Designing a minibinder against a DUF1488 domain-containing protein

The target is a DUF1488 domain-containing protein from Paraburkholderia sp. PGU19.

Target sequence: MAASNELRIMRRGGDLFFNHVYDDTILMIQVTHECLADVFGSEGAPDQDVKTLQANLSAIVKVATEKALRGEASPIRVTVADF

Starting binder, the first template: SLKEALIDELAKISAEDVEKTPENADSKLAKIIGILLVSLMDEEEVDKFIEELRKNANNLEARKKLIEKLVDYLEKEDPKMFKNIMKEFEKAIN

Modelled complex:
């Protein structure tokens, strides 16, 4: 049975979480509801937040990776302040 | 085996510690639980998993079986992530 290629995104506490592998390290990334709404324009419904995250994944991962390289431990929080 | 050791160690984590994840993973082992949950479950499934751990608070073998099913499922469904989790665990115990 083939493994899924889709990004698995879990919603918890209003925020979205996903795992990203960078340089053999697992980064657990948390994107706040406010960031999706205020930075990326999500309308706020759960499905819209997921679509917004997926549409802006490169920018989100770039910020999270930079924070991880500076020593932040997982979960790496991506917030409005990071933009 | 390393997989059996992972299951044994993760089974010791309380339902209360799991409930804090993924937001508040205070240890390397709690982080691994968080990674597993994010990889495999939606919010509703996490709540059911926590409930099962709570029901079995005094039954380590039942908790081991719950963790084993989760680890086995990850290994089958996402072997690349499974390999990465095993690397994280090996670092955590060394």
């Amino acid at each position: 049975m083939a493994a899924s290629n889709e990004l698995r995104i879990m919603r918890r506490g209003g925020d979205l979480f996903f795992n990203h592998v960078y340089d053999d390290t697992i980064l657990m990334i948390q994107v706040t509801h406010e960031c999706l709404a205020d930075v990326f324009g999500s309308e706020g419904a759960p499905d819209q937040d997921v679509k917004t995250l997926q549409a802006n994944l490169s920018a989100i991962v770039k910020v999270a990776t930079e924070k991880a390289l500076r020593g932040e431990a997982s979960p790496i929080r991506v917030t409005v302040a990071d933009f | 085996s390393l997989k059996e050791a992972l299951i044994d160690e993760l089974a010791k984590i309380s339902a209360e510690d799991v409930e804090k994840t993924p937001e508040n993973a205070d240890s390397k082992l709690a982080k691994i639980i968080g990674i597993l949950l994010v990889s495999l479950m939606d919010e509703e499934e996490v709540d059911k998993f926590i409930e099962e751990l709570r029901k079995n608070a005094n039954n380590l073998e039942a908790r081991k079986k719950l963790i084993e099913k989760l680890v086995d499922y990850l290994e089958k469904e996402d072997p690349k992530m499974f390999k990465n989790i095993m690397k994280e665990f090996e670092k955590a115990i060394n």

All the structures and binding effects described here are computed predictions, and none has been measured.

1. The first trial combines S39T in helix 3, D42V in the following loop and E88V in helix 6, and it ranks worse than the template. Thr39 keeps the hydrogen bond that serine makes to target Asn19, and Val88 rests against target Ile26 as the glutamate does. Position 42 has no lasting contact in either form, while binder Ile35 gains some packing on target Asn19. These contacts don't explain the drop, and the template stays.

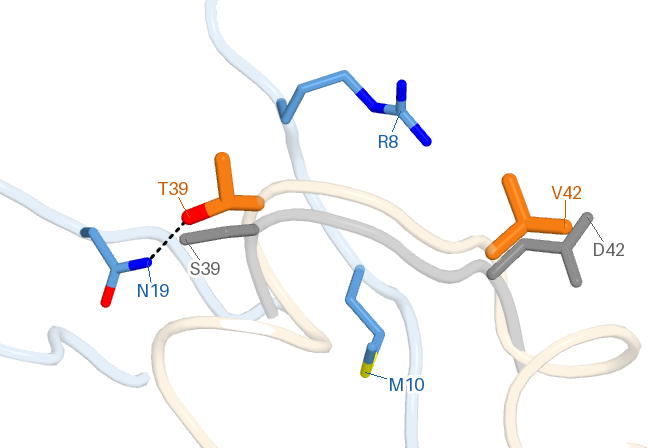
S39T and D42V are shown with target Arg8, Met10 and Asn19, with old side chains in gray, new ones in orange and target residues in blue. Here and below, any dashes link polar atoms that lie close in one sampled model; the description keeps to bonds found in a majority of the models.

2. L40V, in helix 3, leaves predicted binding essentially unchanged. Leu40 has no consistent partner on the target, and the shorter valine only grazes target Arg8. Binder Tyr73 picks up a hydrogen bond to that same arginine, with no evident benefit. The template keeps its leucine.

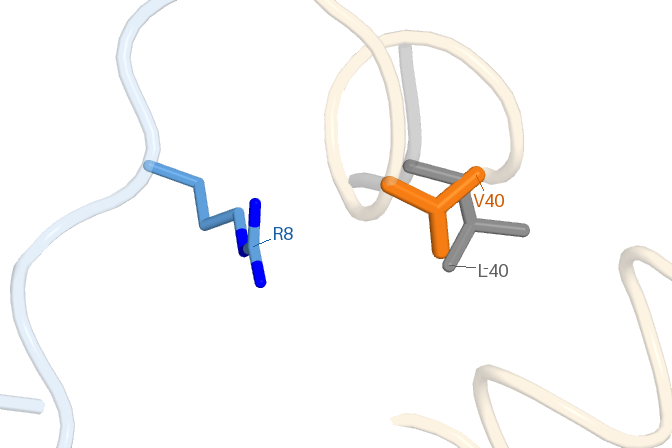
L40V is shown with target Arg8.

3. With E23S in helix 2, I35L in helix 3 and E43F in helix 4, the design is less likely to bind, by the model. Glu23 lies against target Phe17, whereas serine only brushes target Phe17, Gln30 and Pro75. Leu35 retains the backbone hydrogen bond to target Asn19 and the packing on Ile26, and also reaches Met28. Phe43 still touches target Arg11 but cannot form the glutamate's salt bridge. The losses at 23 and 43 are the likelier causes, though the trial cannot separate the changes. None is kept.

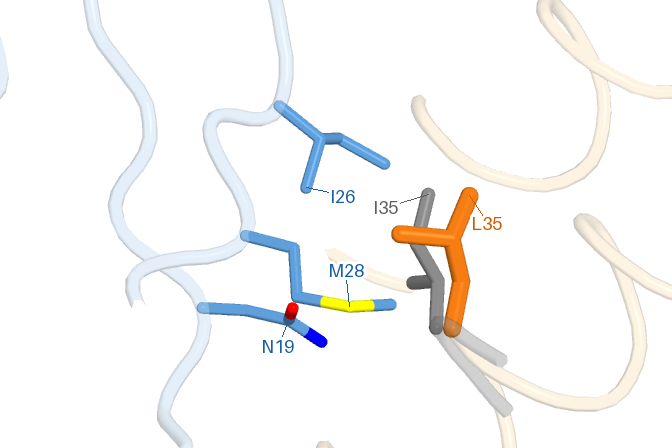
I35L is shown with target Asn19, Ile26 and Met28.

4. E23D, V38S and E43L together rank far worse. The model cannot place this binder on the target with confidence, so only the old contacts are informative. In the template, Val38 on helix 3 sits among target Met10, Phe17, Phe18, Asn19 and Met28, a mostly hydrophobic patch on the target's strands. A small, polar serine would probably cover it poorly. Leu43 also gives up the charge that pairs with target Arg11, and Asp23 shortens a side chain that reaches target Phe17, so all three may contribute. The template is retained.

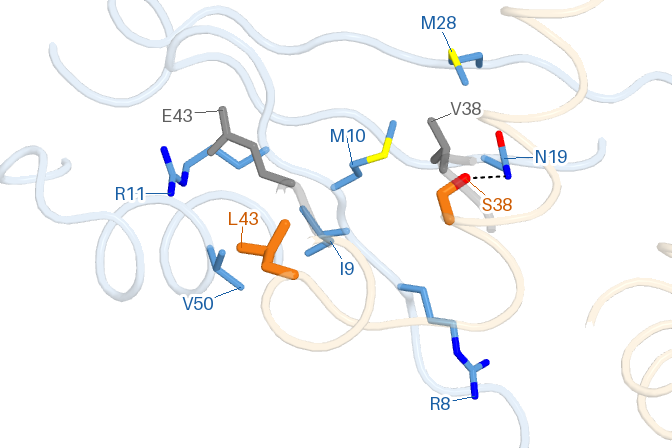
V38S and E43L appear with target residues including Arg8, Met10, Arg11, Asn19 and Met28.

5. I85L, in helix 6, is predicted to be harmless but brings no gain. Both side chains make only glancing contact with target Ile26. They have the same size and similar hydrophobicity, so moving the branch point probably matters little for so light a contact. Ile85 stays.

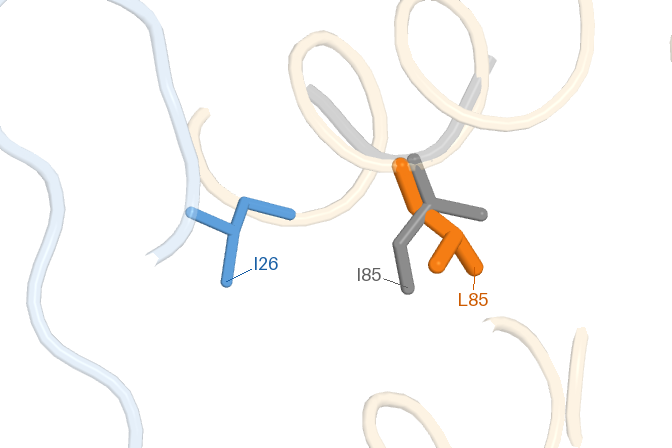
I85L is drawn beside target Ile26.

6. Predicted binding is sharply reduced by M81R, also in helix 6. Met81 packs against target Ile26, while the arginine loses that contact and merely skims target Asn19. Because this is a single change, the effect can be assigned to position 81. The likely reason is that a flexible, nonpolar methionine suits an isoleucine neighbor, whereas a charged group is costly to shield from water without a partner. The change is discarded.

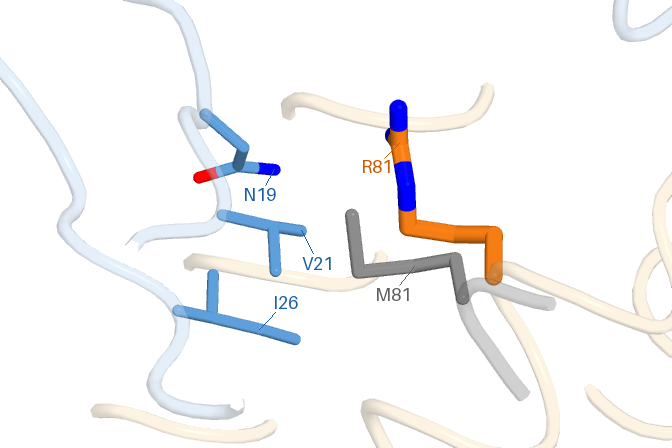
M81R is shown with target Asn19, Val21 and Ile26.

7. N84Q, one turn further along helix 6, ranks about level with the template. Glutamine preserves the asparagine's packing on target Val21 and Ile26 and adds a hydrogen bond to target Asp24. That bond may simply replace bonds to water, which would leave little net gain. The template keeps Asn84.

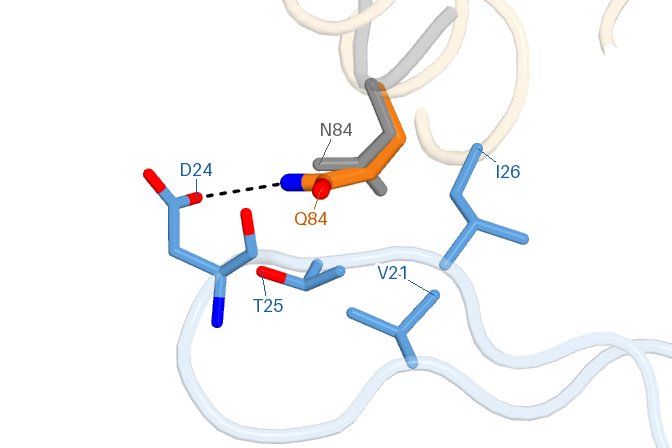
N84Q is shown with target Val21, Asp24, Thr25 and Ile26.

8. Combining V38P, V46F and M81L is predicted to be very harmful. No reliable bound arrangement emerges. All three positions make hydrophobic contacts in the template: Val38 with the patch around target Phe17, Val46 on helix 4 with target Met10, and Met81 with target Ile26. Proline lacks the backbone NH that a helix relies on and could distort helix 3, while phenylalanine may be too bulky at 46. Neither idea is tested alone, and all three changes are dropped.

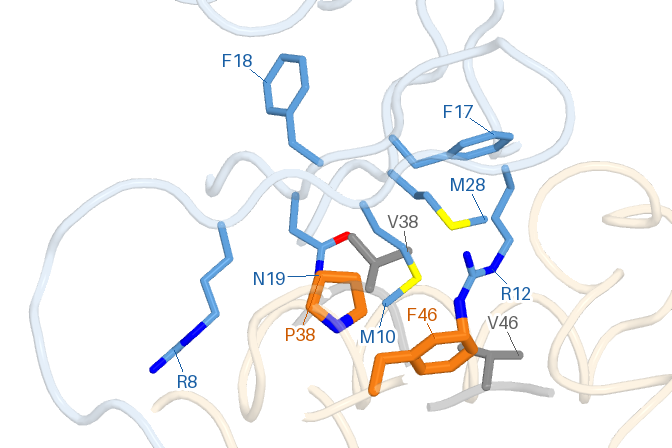
V38P and V46F appear with target residues including Met10, Arg12, Phe17 and Met28.

9. V46A makes the design more likely to bind, by the model. Valine packs against target Met10, whereas alanine has only faint contact with target Met10 and Arg12. Less contact doesn't by itself explain a gain. Perhaps the smaller side chain lets the neighboring helices settle a little differently on the target, but that is conjecture. The Ala46 design becomes the template.

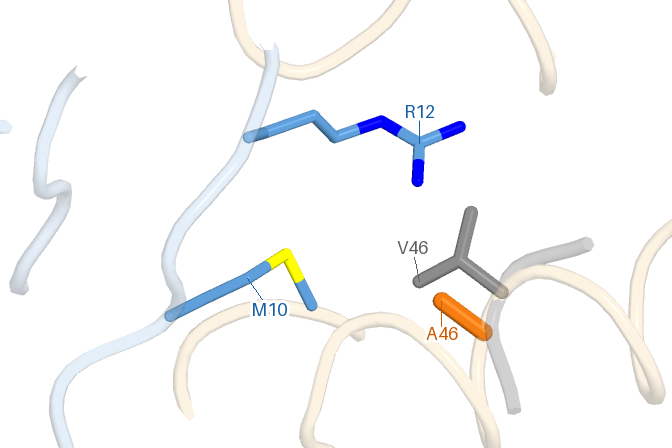
V46A is shown with target Met10 and Arg12.

10. E23K ranks worse than this new template. Glu23 now lies against target Arg12 and Phe17, and lysine holds on to neither. The salt bridge from binder Glu43 to target Arg11 also disappears, although binder Asn84 and Glu88 gain packing on target Val21 and Ile26, respectively. A positive charge is plausibly unwelcome beside target Arg12, and the distant effects suggest that the whole binder shifts. Glu23 stays.

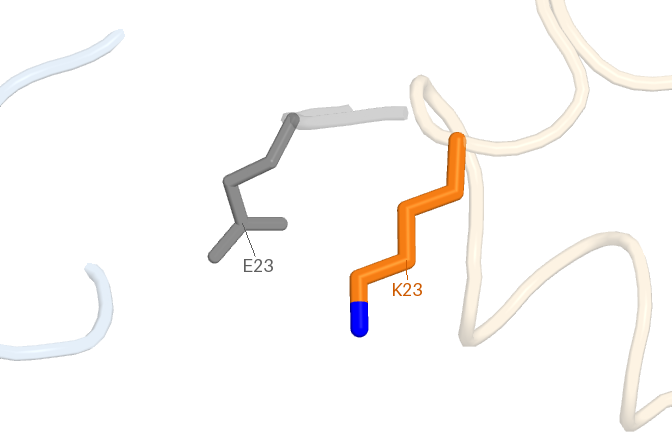
E23K is shown with the old binder overlaid on the new pose, and no target residue lies near enough to be drawn.

11. E23F, at the same position, reduces predicted binding. Phenylalanine does keep contact with target Arg12 and Phe17, and binder Asn84 and Glu88 gain the same packing as in trial 10. However, binder Thr21 loses its backbone hydrogen bond to target Arg12, and binder Pro22 comes away from target Met10. Charge repulsion therefore cannot be the whole story at 23. Glutamate may help seat this end of helix 2 near the arginine in a way that neither replacement does. The template is unchanged.

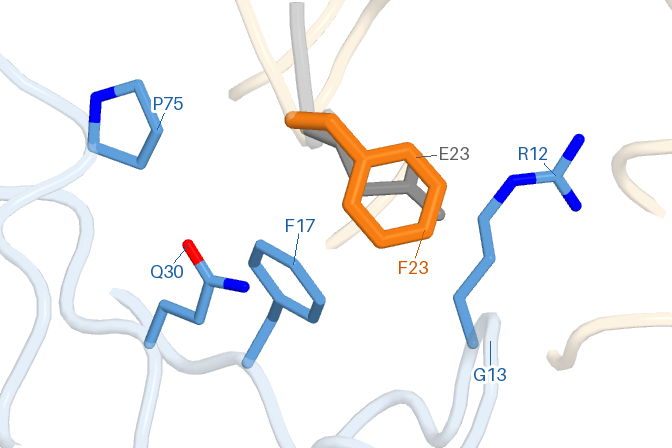
E23F is shown with target Arg12, Gly13, Phe17, Gln30 and Pro75.

12. The set I35V, E43K and E88D is predicted to be harmful. Val35 keeps the backbone hydrogen bond to target Asn19 and the contact with Ile26, but packs on Asn19 in place of Met28. Asp88 sits more firmly on target Ile26 than glutamate does. Lys43 loses the salt bridge to target Arg11 and hardly reaches it or Met10. Elsewhere, binder Lys31 gains contacts with target Ile26 and Ser74, but binder Val38 loses target Met28 and binder Asp47 loses its salt bridge to target Arg12. Reversing a charge near two arginines is the leading suspect, though it isn't isolated. Nothing is carried forward.

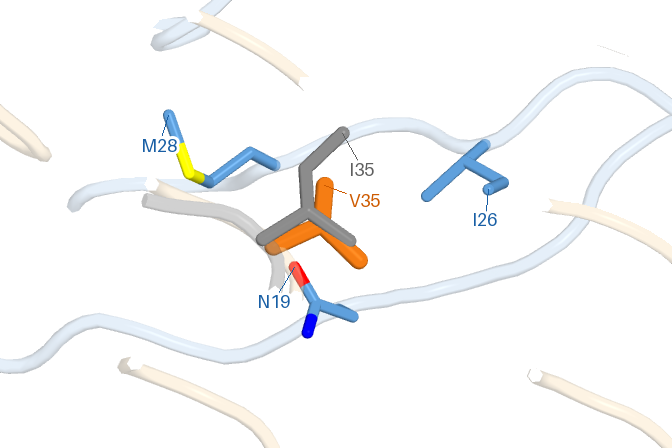
I35V is drawn with target Asn19, Ile26 and Met28.

13. With V38D, I50D and N84V, the design is far less likely to bind, by the model, and it has no trustworthy position on the target. Asp38 would put a charge into the hydrophobic patch that valine covers, probably at a high cost. Ile50 on helix 4 only grazes target Arg12, but an aspartate there might disturb the binder's own fold. Val84 replaces a residue that touches target Ile26. As in trials 4 and 8, a large drop accompanies the replacement of Val38 along with other changes. The template stands.

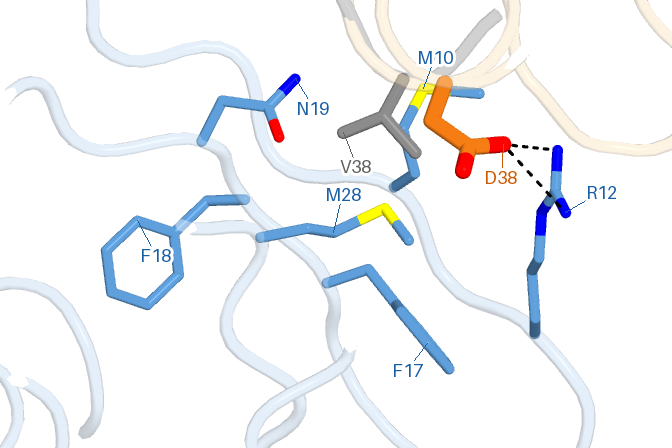
V38D is shown with target Met10, Arg12, Phe17, Phe18, Asn19 and Met28.

14. I35V on its own leaves predicted binding about where it was. Like isoleucine, valine makes the backbone hydrogen bond to target Asn19 and rests on target Ile26 and Met28. The site apparently tolerates a slightly smaller aliphatic side chain, which points to E43K, E88D or the combination as the problem in trial 12. The template keeps Ile35.

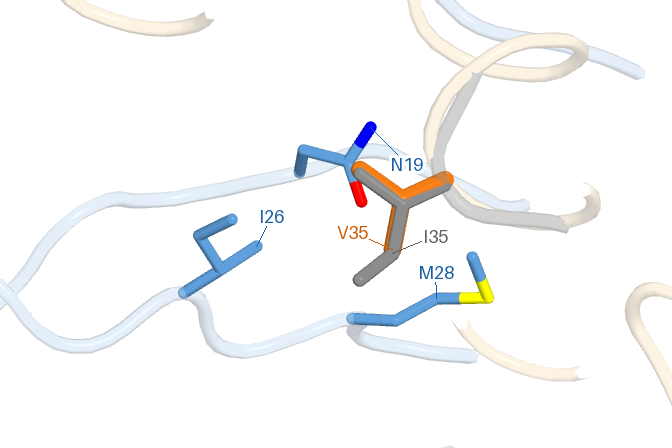
The single change I35V appears with target Asn19, Ile26 and Met28.

15. E23D, E43Y and K87Q together reduce predicted binding severely. Asp23 stays against target Phe17 and forms a salt bridge with target Arg12, but binder Asp47 loses its own bridge to that arginine. Tyr43 leans on target Arg12, giving up the glutamate's packing and salt bridge with Arg11. On helix 6, Lys87 pairs with target Asp24, which glutamine scarcely touches, and binder Met81 loses contact with target Val21. The new charge pair seems a poor trade for those it replaces, although no single change can be blamed. All are discarded.

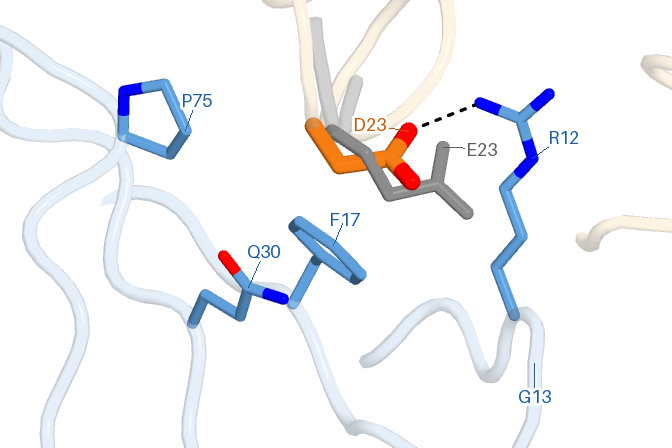
E23D is shown with target Arg12, Gly13, Phe17, Gln30 and Pro75.

16. N24R, in the loop after helix 2, joins L40V and N84H, and the result ranks better. Position 24 has no lasting target contact before or after. Position 40 now makes a backbone hydrogen bond to target Arg8 with either side chain. The clearest difference is at 84, where asparagine packs only on target Ile26 and histidine spans target Val21, Asp24 and Ile26. Meanwhile, binder Pro22 loses target Met10 and binder Met81 loses target Val21. Broader coverage by the ring is a plausible source of the gain, but glutamine reaches the same residues without benefit in trial 7, so the credit is uncertain. All three changes enter the template.

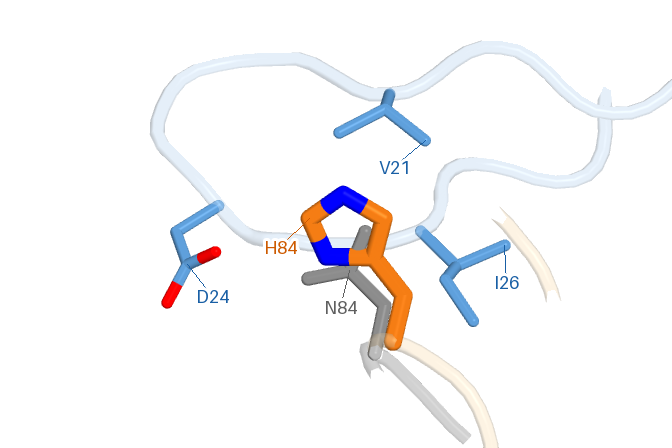
N84H is shown with target Val21, Asp24 and Ile26.

17. Y73F, in helix 5, is predicted to be harmless, with no advantage either. Neither ring has a persistent contact with the target in this template. Around target Arg8, binder Ser39 gains a backbone hydrogen bond while binder Glu45 loses a salt bridge. The tyrosine hydroxyl seems dispensable here, but Tyr73 remains in the template.

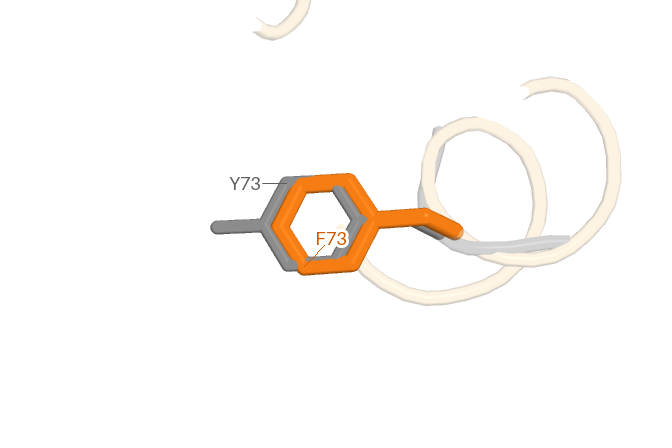
Y73F is shown with no target residue close enough to be drawn.

18. P22F in helix 2, A46V in helix 4 and L70M in helix 5 together improve predicted binding. Phe22 keeps proline's contacts with target Arg12, Phe17 and Met28 and extends to Met10. Val46, the starting residue restored, also packs on target Met10, while position 70 stays off the interface. Nearby, binder Glu23 leaves target Phe17 and makes a backbone hydrogen bond to target Arg77, binder Arg24 meets target Ala73, and the backbones of binder Ala25 and target Ser74 form a hydrogen bond. Binder Glu45 loses its salt bridge to target Arg8, and binder His84 loses target Asp24. An aromatic ring should suit a patch of methionines and phenylalanine, but P22F is not tested alone. Given trial 9, the preferred size at 46 may depend on its neighbors, or the other changes may outweigh a cost. All three are kept.

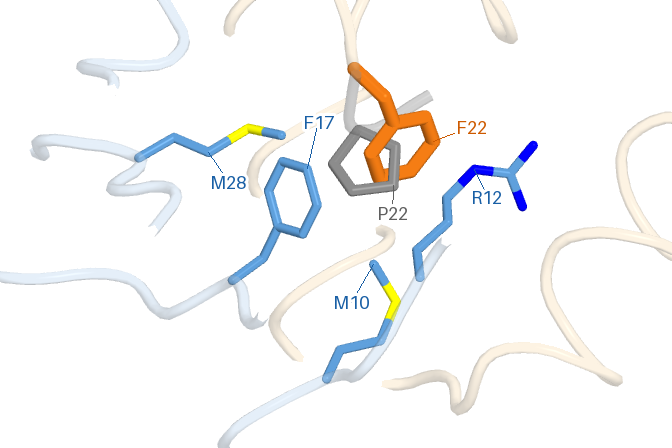
P22F is shown with target Met10, Arg12, Phe17 and Met28.

The design from trial 18 is the best overall. It ranks far better than the start and has a confidently predicted interface. Its net changes are P22F, N24R, L40V, L70M and N84H.

Final sequence: SLKEALIDELAKISAEDVEKTFERADSKLAKIIGILLVSVMDEEEVDKFIEELRKNANNLEARKKLIEKMVDYLEKEDPKMFKHIMKEFEKAIN

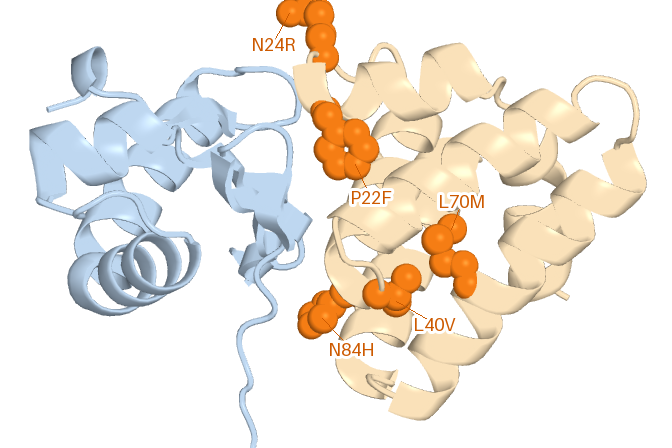
The whole final complex is shown with the target in pale blue, the binder in pale orange and the side chains that differ from the start as orange spheres.

The predictions favor a binder that covers two hydrophobic areas on the target's strands. The first, around target Met10, Phe17, Phe18 and Met28, is met by a compact nonpolar Val38, an aromatic Phe22 and a small nonpolar residue at 46. The second, around target Val21 and Ile26, is met by binder Ile35, Met81, His84 and Ile85, with Lys31 and Glu88 hydrogen bonding to the backbone of target Ile26. Conservative changes such as I35V and I85L are tolerated there. Between the two areas, target Asn19 makes hydrogen bonds with binder Ser39 and the backbone of binder Ile35.

Near target Arg11 and Arg12, the predictions favor acidic side chains. In the final model, binder Glu19 and Asp47 form salt bridges with target Arg12, and binder Glu43 lies against both arginines while hydrogen bonding to the backbone of target Gly13. Glutamate is also the preferred residue of those tried at binder position 23.

The clearest things to avoid, because they are tested singly, are arginine at 81 and lysine or phenylalanine at 23. The predictions also argue against serine, aspartate or proline at 38 and against giving up the acid at 43, although that evidence comes only from combined changes.